Substitutions in an antibody Fv against a bacterial four helix bundle protein

Target sequence: MVQKPKKLLNTHEDLEVYQIAFNLAMEIFELSKKFPGSEKYSLIDQIRRSSRSVCANLAEAWRRRRYKGSFLLRLNDAEAEAAESQVWLKFAVKCQYLDIETGRKLYGQYNKVLGLIVIMTNNADKWLLKTPKSPKP

Starting design: VH: EVQLVESGGGLIQPGGSLRLSCAASGLIVGHQDMHWVRQAPGKGLEWVSVLLETGSTYYADSVKGRFTISRNNSKNTLYLQMNSLRAEDTAIYYCARDMLDSLDSWGQGTLVTVSS VL: DIQMTQSPSSVSASVGDRVTITCRASQGINNFLAWYQQKPGKAPQLLIYAASHLQSGVPPRFSGSGSGTDFTLTITSLQPEDFASYYCQQSLRLSSWTFGGGTKVEIK

The target is a four helix bundle protein from bacteria, and the site is a mostly helical surface where charged and nonpolar side chains lie together. Numbering runs sequentially along each chain shown, and antibody residues are always marked heavy or light. All structures and binding outcomes here are computed predictions, with no affinity measurements behind them.

In the starting model, CDR-H1 covers one end of the site. Heavy I28 rests on target L114 and V118, heavy H31 and Q32 hydrogen-bond to target E79 and N111 respectively, and heavy D33 forms a salt bridge with target K90. CDR-H3 takes the middle, with heavy M99 and L100 against target R104 and Y107, and heavy D101 paired with target K94. The light chain meets target K94, I100, E101 and R104. Each candidate is built on the running best and compared with it, beginning with this design.

Candidate 1. Light Y49R gives a large predicted loss. The framework tyrosine lies against target I100 and R104, and with arginine there the complex cannot be modelled reliably. A plausible reading is that the substitution removes a flat packing surface and brings a positive charge next to target R104.

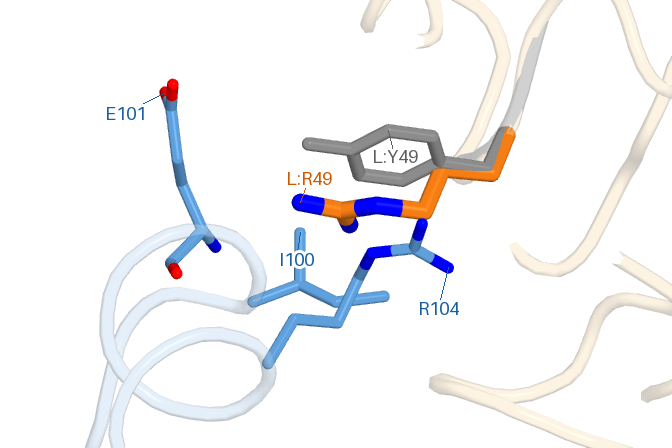
Light Y49R overlaid on the earlier pose, with the old side chain gray, the new one orange, and target I100, E101 and R104 blue. Only one of the repeated predictions is pictured each time, with dashes for its possible hydrogen bonds; the description keeps to bonds found in a majority of the models.

Candidate 2. Heavy E53D + heavy S102K is expected to reduce affinity sharply. In the running best, heavy E53 in CDR-H2 touches target V87 and hydrogen-bonds to target Y107, while heavy S102 in CDR-H3 hydrogen-bonds to target R104. The candidate has no dependable binding geometry. Aspartate has less reach and lysine may repel target R104, but these effects cannot be separated here.

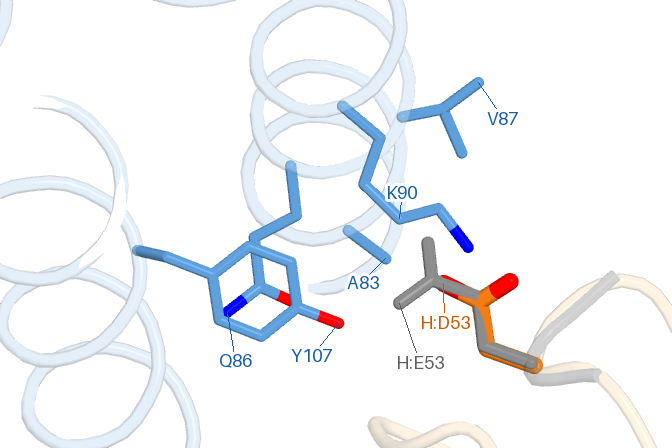
Heavy E53D overlaid on the earlier pose, near target A83, Q86, V87, K90 and Y107.

Candidate 3. Heavy T54I + heavy L100Q + light F32Y brings a large predicted loss. Heavy T54 only grazes target V87, and light F32 leans on target K94, whereas heavy L100 nestles among target K90, G103, R104 and Y107. A polar amide may suit that leucine's surroundings poorly, although the new contacts are unresolved and any of the substitutions could contribute.

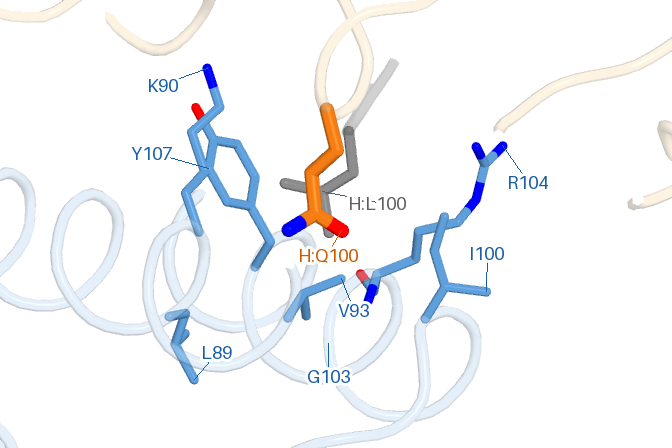
Heavy L100Q among target K90, I100, G103, R104 and Y107.

Candidate 4. With heavy Q32I, the predicted loss is large. This CDR-H1 glutamine hydrogen-bonds to target N111, which an isoleucine side chain cannot do. No trustworthy pose emerges, so the cause is an inference: the position probably needs a polar partner for the asparagine, or has little room for a branched side chain.

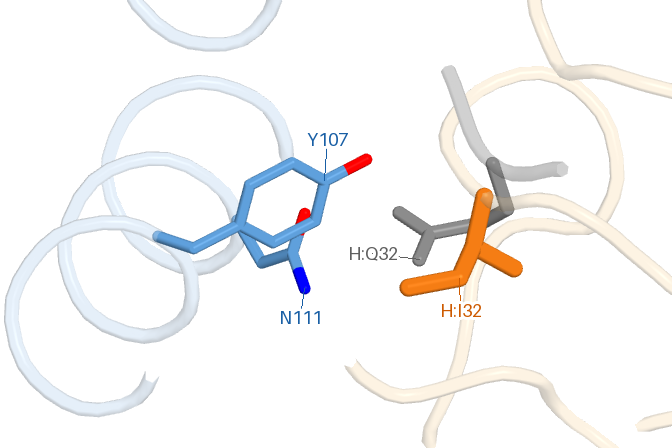
Heavy Q32I beside target Y107 and N111.

Candidate 5. Light H53F leaves predicted affinity about the same. The CDR-L2 histidine sits against target E101, and phenylalanine keeps that contact while also reaching target I100. Either ring seems acceptable here, but the added nonpolar contact brings no clear benefit, and the substitution is not kept.

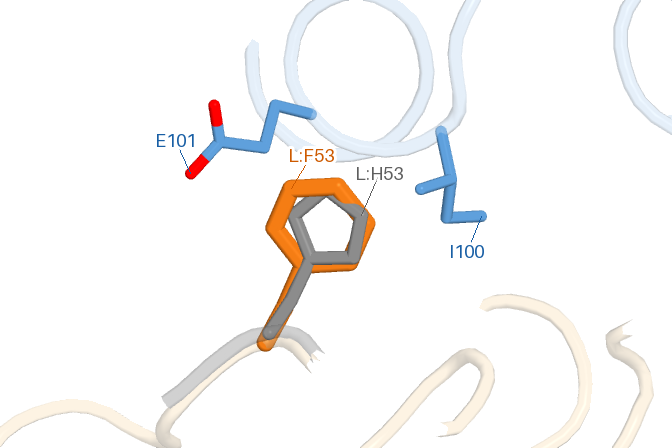
Light H53F beside target I100 and E101.

Candidate 6. Heavy E53D + light F32L is expected to reduce affinity. The original residues supply the hydrogen bond to target Y107 and the packing against target V87 and K94, and where their replacements sit is uncertain. The shorter acid may fall short of its partner, and leucine may cover the lysine's hydrocarbon stem less well than a ring does.

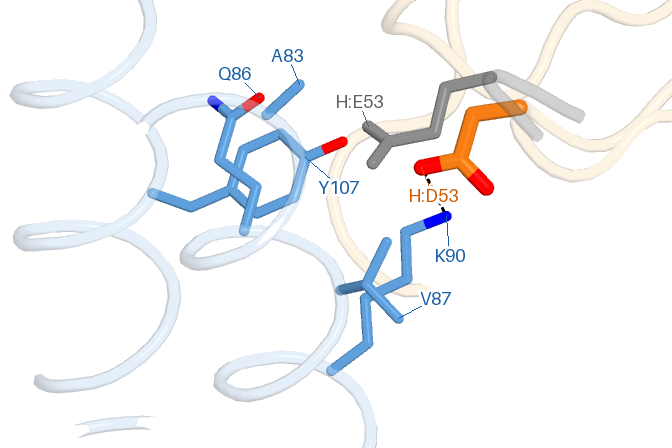
Heavy E53D with target A83, Q86, V87, K90 and Y107.

Candidate 7. For heavy D101V + light F32Y + light S91D, the prediction is essentially unchanged. Heavy V101 gives up the salt bridge to target K94 and settles against target I100, while light D91 in CDR-L3 forms its own bridge to that lysine. Light Y32 trades packing against target K94 for hydrogen bonds to the backbone of target V93 and K94 and contact with target I100. The relocated acid may compensate for the one removed. The starting design remains the running best.

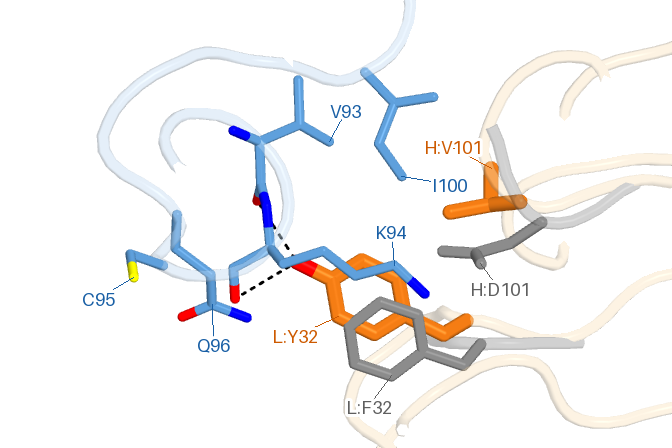
Light F32Y and heavy D101V near target V93, K94, Q96 and I100.

Candidate 8. Light S91L produces neither a predicted gain nor a loss. The hydrogen bond to target K94 comes from the backbone at this position, so it survives the change of side chain. Elsewhere, heavy E53 loses its hydrogen bond to target Y107, which suggests that this bond matters little. The leucine is not carried forward.

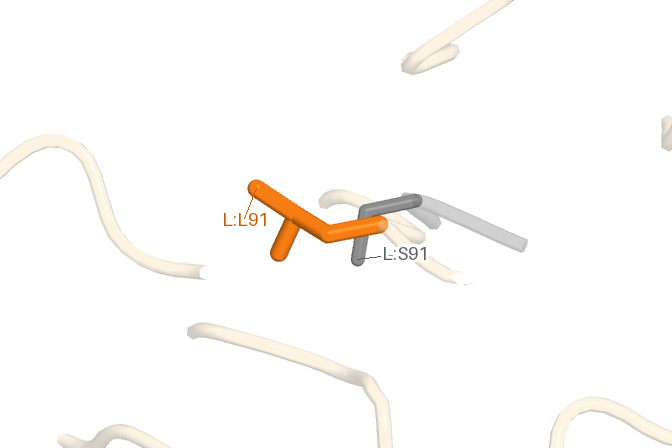
Light S91L, with no target residue near enough to be drawn.

Candidate 9. Heavy S102T + light Y49I + light L92F is expected to reduce affinity greatly. Heavy S102 and light Y49 both engage target R104 in the running best, while light L92 only brushes target K94. The candidate cannot be placed on the target with confidence. Branched side chains may fit badly around the arginine, though no single substitution can be blamed.

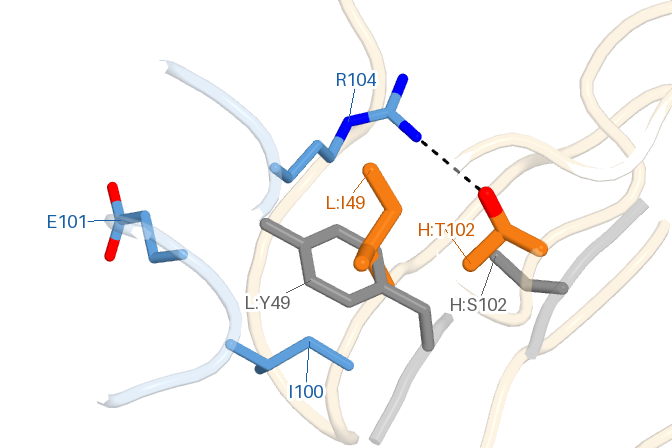
Light Y49I and heavy S102T around target I100, E101 and R104.

Candidate 10. Heavy G30R yields a predicted gain. The CDR-H1 glycine makes no lasting contact, whereas arginine reaches target E79 and forms a salt bridge. That glutamate already accepts a hydrogen bond from heavy H31, and a long, positive neighbour probably helps by complementing its charge. Heavy E53 loses its hold on target V87 and Y107, evidently without cancelling the benefit. This candidate becomes the running best.

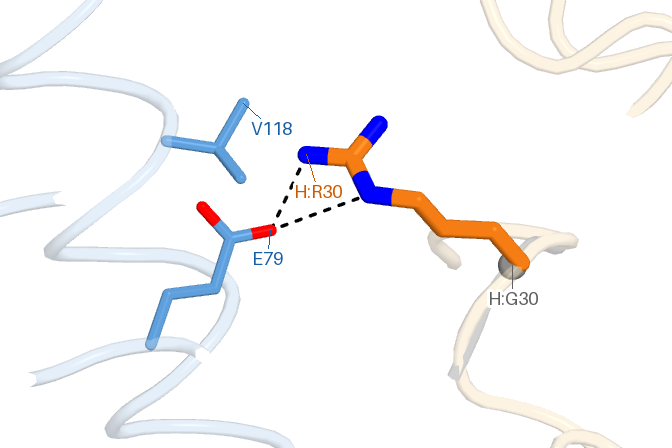
Heavy G30R with target E79 and V118.

Candidate 11. Heavy L100F + light A50T + light L94K results in a predicted loss. Heavy F100 keeps the leucine's contacts and adds target V93, but light T50 barely reaches target I100, where alanine fitted closely. Light K94 puts a positive charge near target K90, from a position that had no steady contact. Elsewhere heavy I28 gains contact with target G115, while the running best's hydrogen bonds from light N30 to target Q96 and from light S91 to target K94 disappear. Repulsion and a looser light chain may outweigh the extra packing.

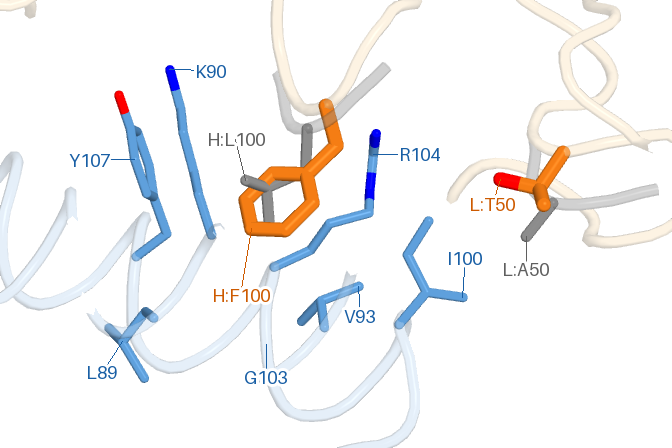
Heavy L100F and light A50T among target K90, V93, I100, R104 and Y107.

Candidate 12. Heavy M99F + heavy S102N + light Y49F shows a large predicted loss. The original residues all meet target R104: heavy M99 by packing and a backbone hydrogen bond, heavy S102 by a hydrogen bond, and light Y49 by packing. No reliable complex is obtained with their replacements. The space around this arginine may be too closely fitted for a rigid ring and a larger amide, and the missing tyrosine hydroxyl could also matter.

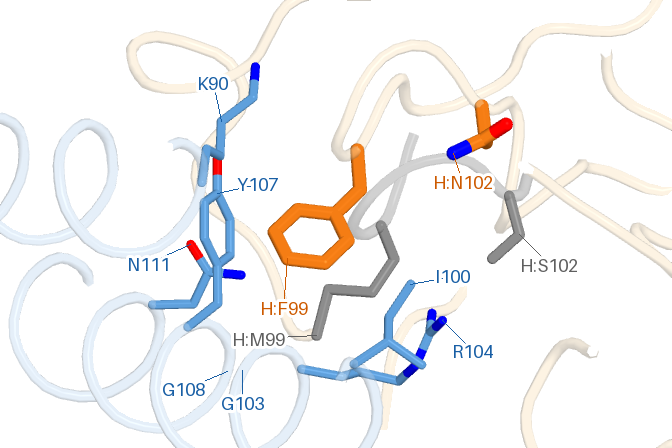
Heavy M99F and heavy S102N near target I100, R104, Y107 and N111.

Candidate 13. Heavy E53D + light N30S is expected to leave affinity much as it is. By now heavy E53 only skims the target, and aspartate does likewise near target Q86, K90 and Y107. Light S30 loses the asparagine's hydrogen bond to target Q96, and the bond from light S91 to target K94 also goes, so both look dispensable. The candidate is set aside. It hints that the partners of heavy E53D caused the losses in candidates 2 and 6, although those lacked heavy R30.

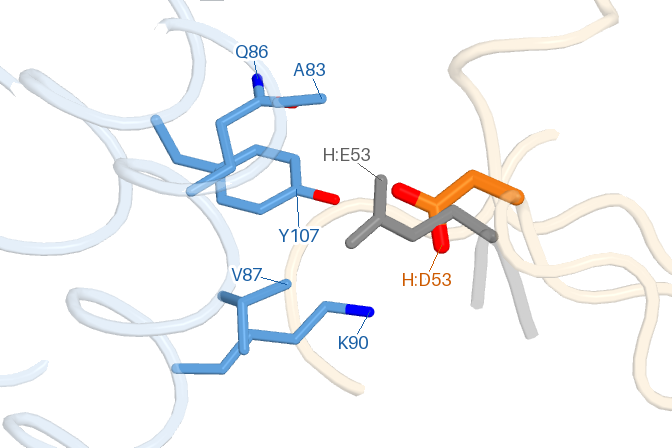
Heavy E53D beside target A83, Q86, V87, K90 and Y107.

Candidate 14. Light F32Y + light Q55E is expected to enhance affinity. In CDR-L2, glutamate turns the glutamine's hydrogen bond to target R104 into a salt bridge, adding a complementary charge with almost no change in shape. Light Y32 touches target K94 more faintly than the phenylalanine did, and the hydrogen bonds from light N30 and light S91 are lost. The salt bridge is the likelier explanation, but neither substitution is tested alone. Both enter the running best.

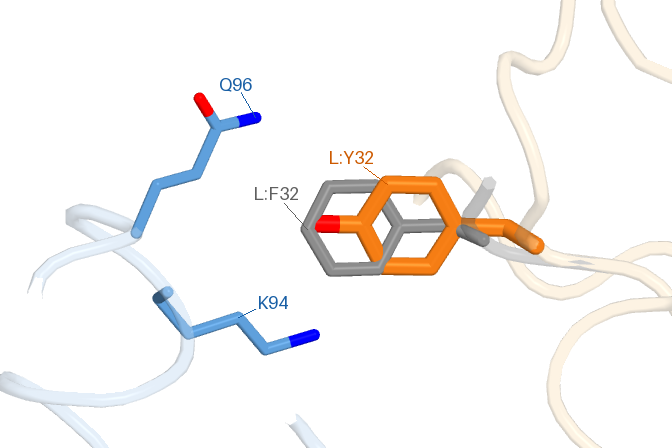
Light F32Y beside target K94 and Q96.

Candidate 15. From heavy D33Y + heavy E53P + heavy T54S comes a predicted gain. Heavy Y33 replaces the salt bridge to target K90 with a hydrogen bond and packing, a combination that may suit both the lysine's charged tip and its nonpolar stem. Heavy P53 and S54 make no steady target contact, and their predecessors made little or none, though proline could act through the shape of CDR-H2. Heavy M99 loses its backbone hydrogen bond to target R104. The credit cannot be divided, and the whole set is carried forward.

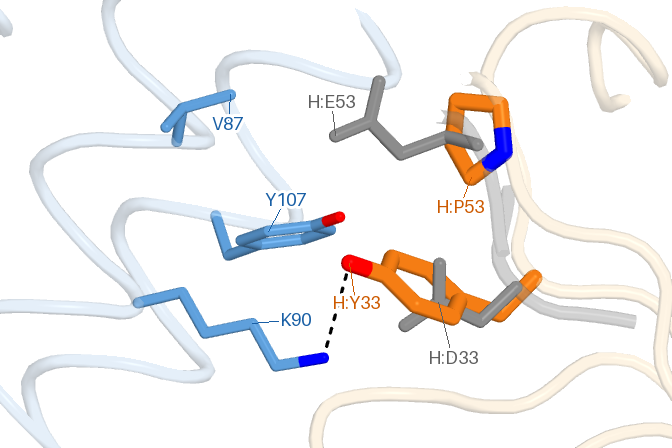
Heavy D33Y and heavy E53P near target V87, K90 and Y107.

Candidate 16. Heavy D101Y + heavy D104W + light A50V is expected to reduce affinity severely. It removes the acid paired with target K94 and another at the fringe of target R104, and enlarges the alanine that fits against target I100. The resulting pose is too uncertain to read. Lost negative charge and added bulk beside a basic surface are both plausible causes.

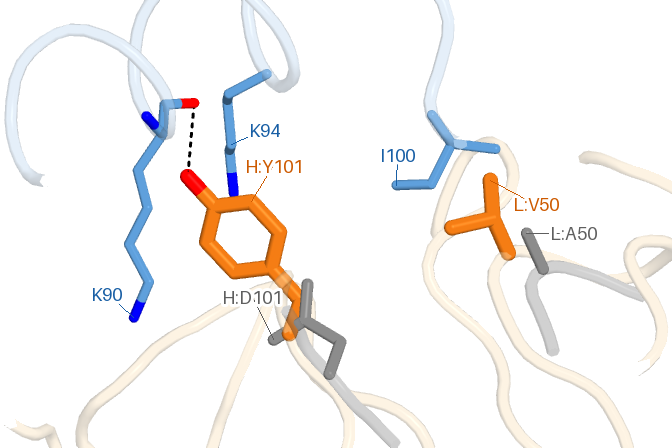
Heavy D101Y and light A50V with target K90, K94 and I100.

Candidate 17. Heavy I28V makes no appreciable difference to predicted affinity. Isoleucine lies against target G115 and V118, and the shorter valine retains only target V118. This edge of the site appears to tolerate a smaller aliphatic side chain, and the running best keeps its isoleucine.

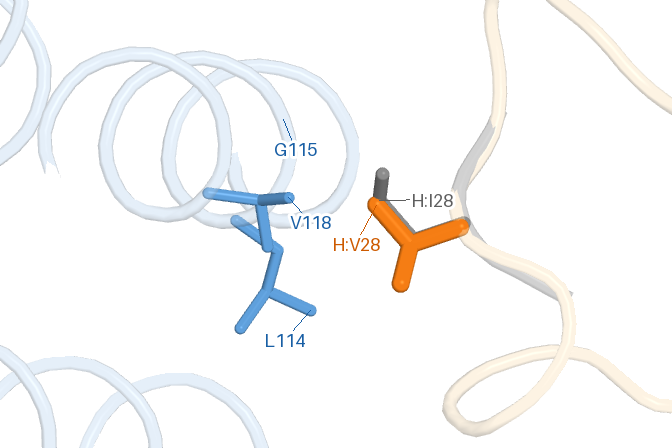
Heavy I28V beside target L114, G115 and V118.

The best design overall is candidate 15, which carries heavy G30R + heavy D33Y + heavy E53P + heavy T54S + light F32Y + light Q55E. It shows a large predicted gain over the starting design, and its interface is modelled with confidence.

Final design: VH: EVQLVESGGGLIQPGGSLRLSCAASGLIVRHQYMHWVRQAPGKGLEWVSVLLPSGSTYYADSVKGRFTISRNNSKNTLYLQMNSLRAEDTAIYYCARDMLDSLDSWGQGTLVTVSS VL: DIQMTQSPSSVSASVGDRVTITCRASQGINNYLAWYQQKPGKAPQLLIYAASHLESGVPPRFSGSGSGTDFTLTITSLQPEDFASYYCQQSLRLSSWTFGGGTKVEIK

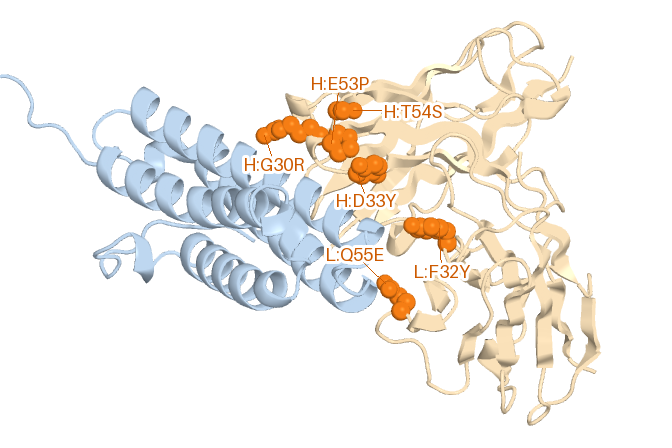
The whole final complex, with the target pale blue, the antibody pale orange, and side chains that differ from the start as orange spheres.

Against this target, the predictions favor a binder that complements the site's charges around a nonpolar centre. That means arginine at heavy 30 for target E79, glutamate at light 55 for target R104, and an acid facing target K94. Heavy D101 supplies that acid, although one combination with light D91 does about as well. At target K90, the favored design uses the ring and hydrogen bond of heavy Y33, introduced together with heavy P53 and S54.

In the centre, the models favor keeping heavy M99 and L100 against target R104 and Y107, with aromatic light Y49 and small light A50 against target I100, and light Y32 along target K94. CDR-H1 keeps polar heavy H31 and Q32 for target E79 and N111. There is more freedom at heavy 28, which accepts isoleucine or valine, at light 53, which accepts histidine or phenylalanine, and at light 91.

The predictions argue against placing positive charge near target R104 or K90, swapping heavy Q32 for a nonpolar residue like isoleucine, or exchanging the CDR-H3 acids for bulky aromatics. Every candidate that alters light Y49, light A50, heavy L100 or heavy S102 also shows a predicted loss. Most of those changes come in combinations, but the cautious course is to preserve the residues around target I100 and R104.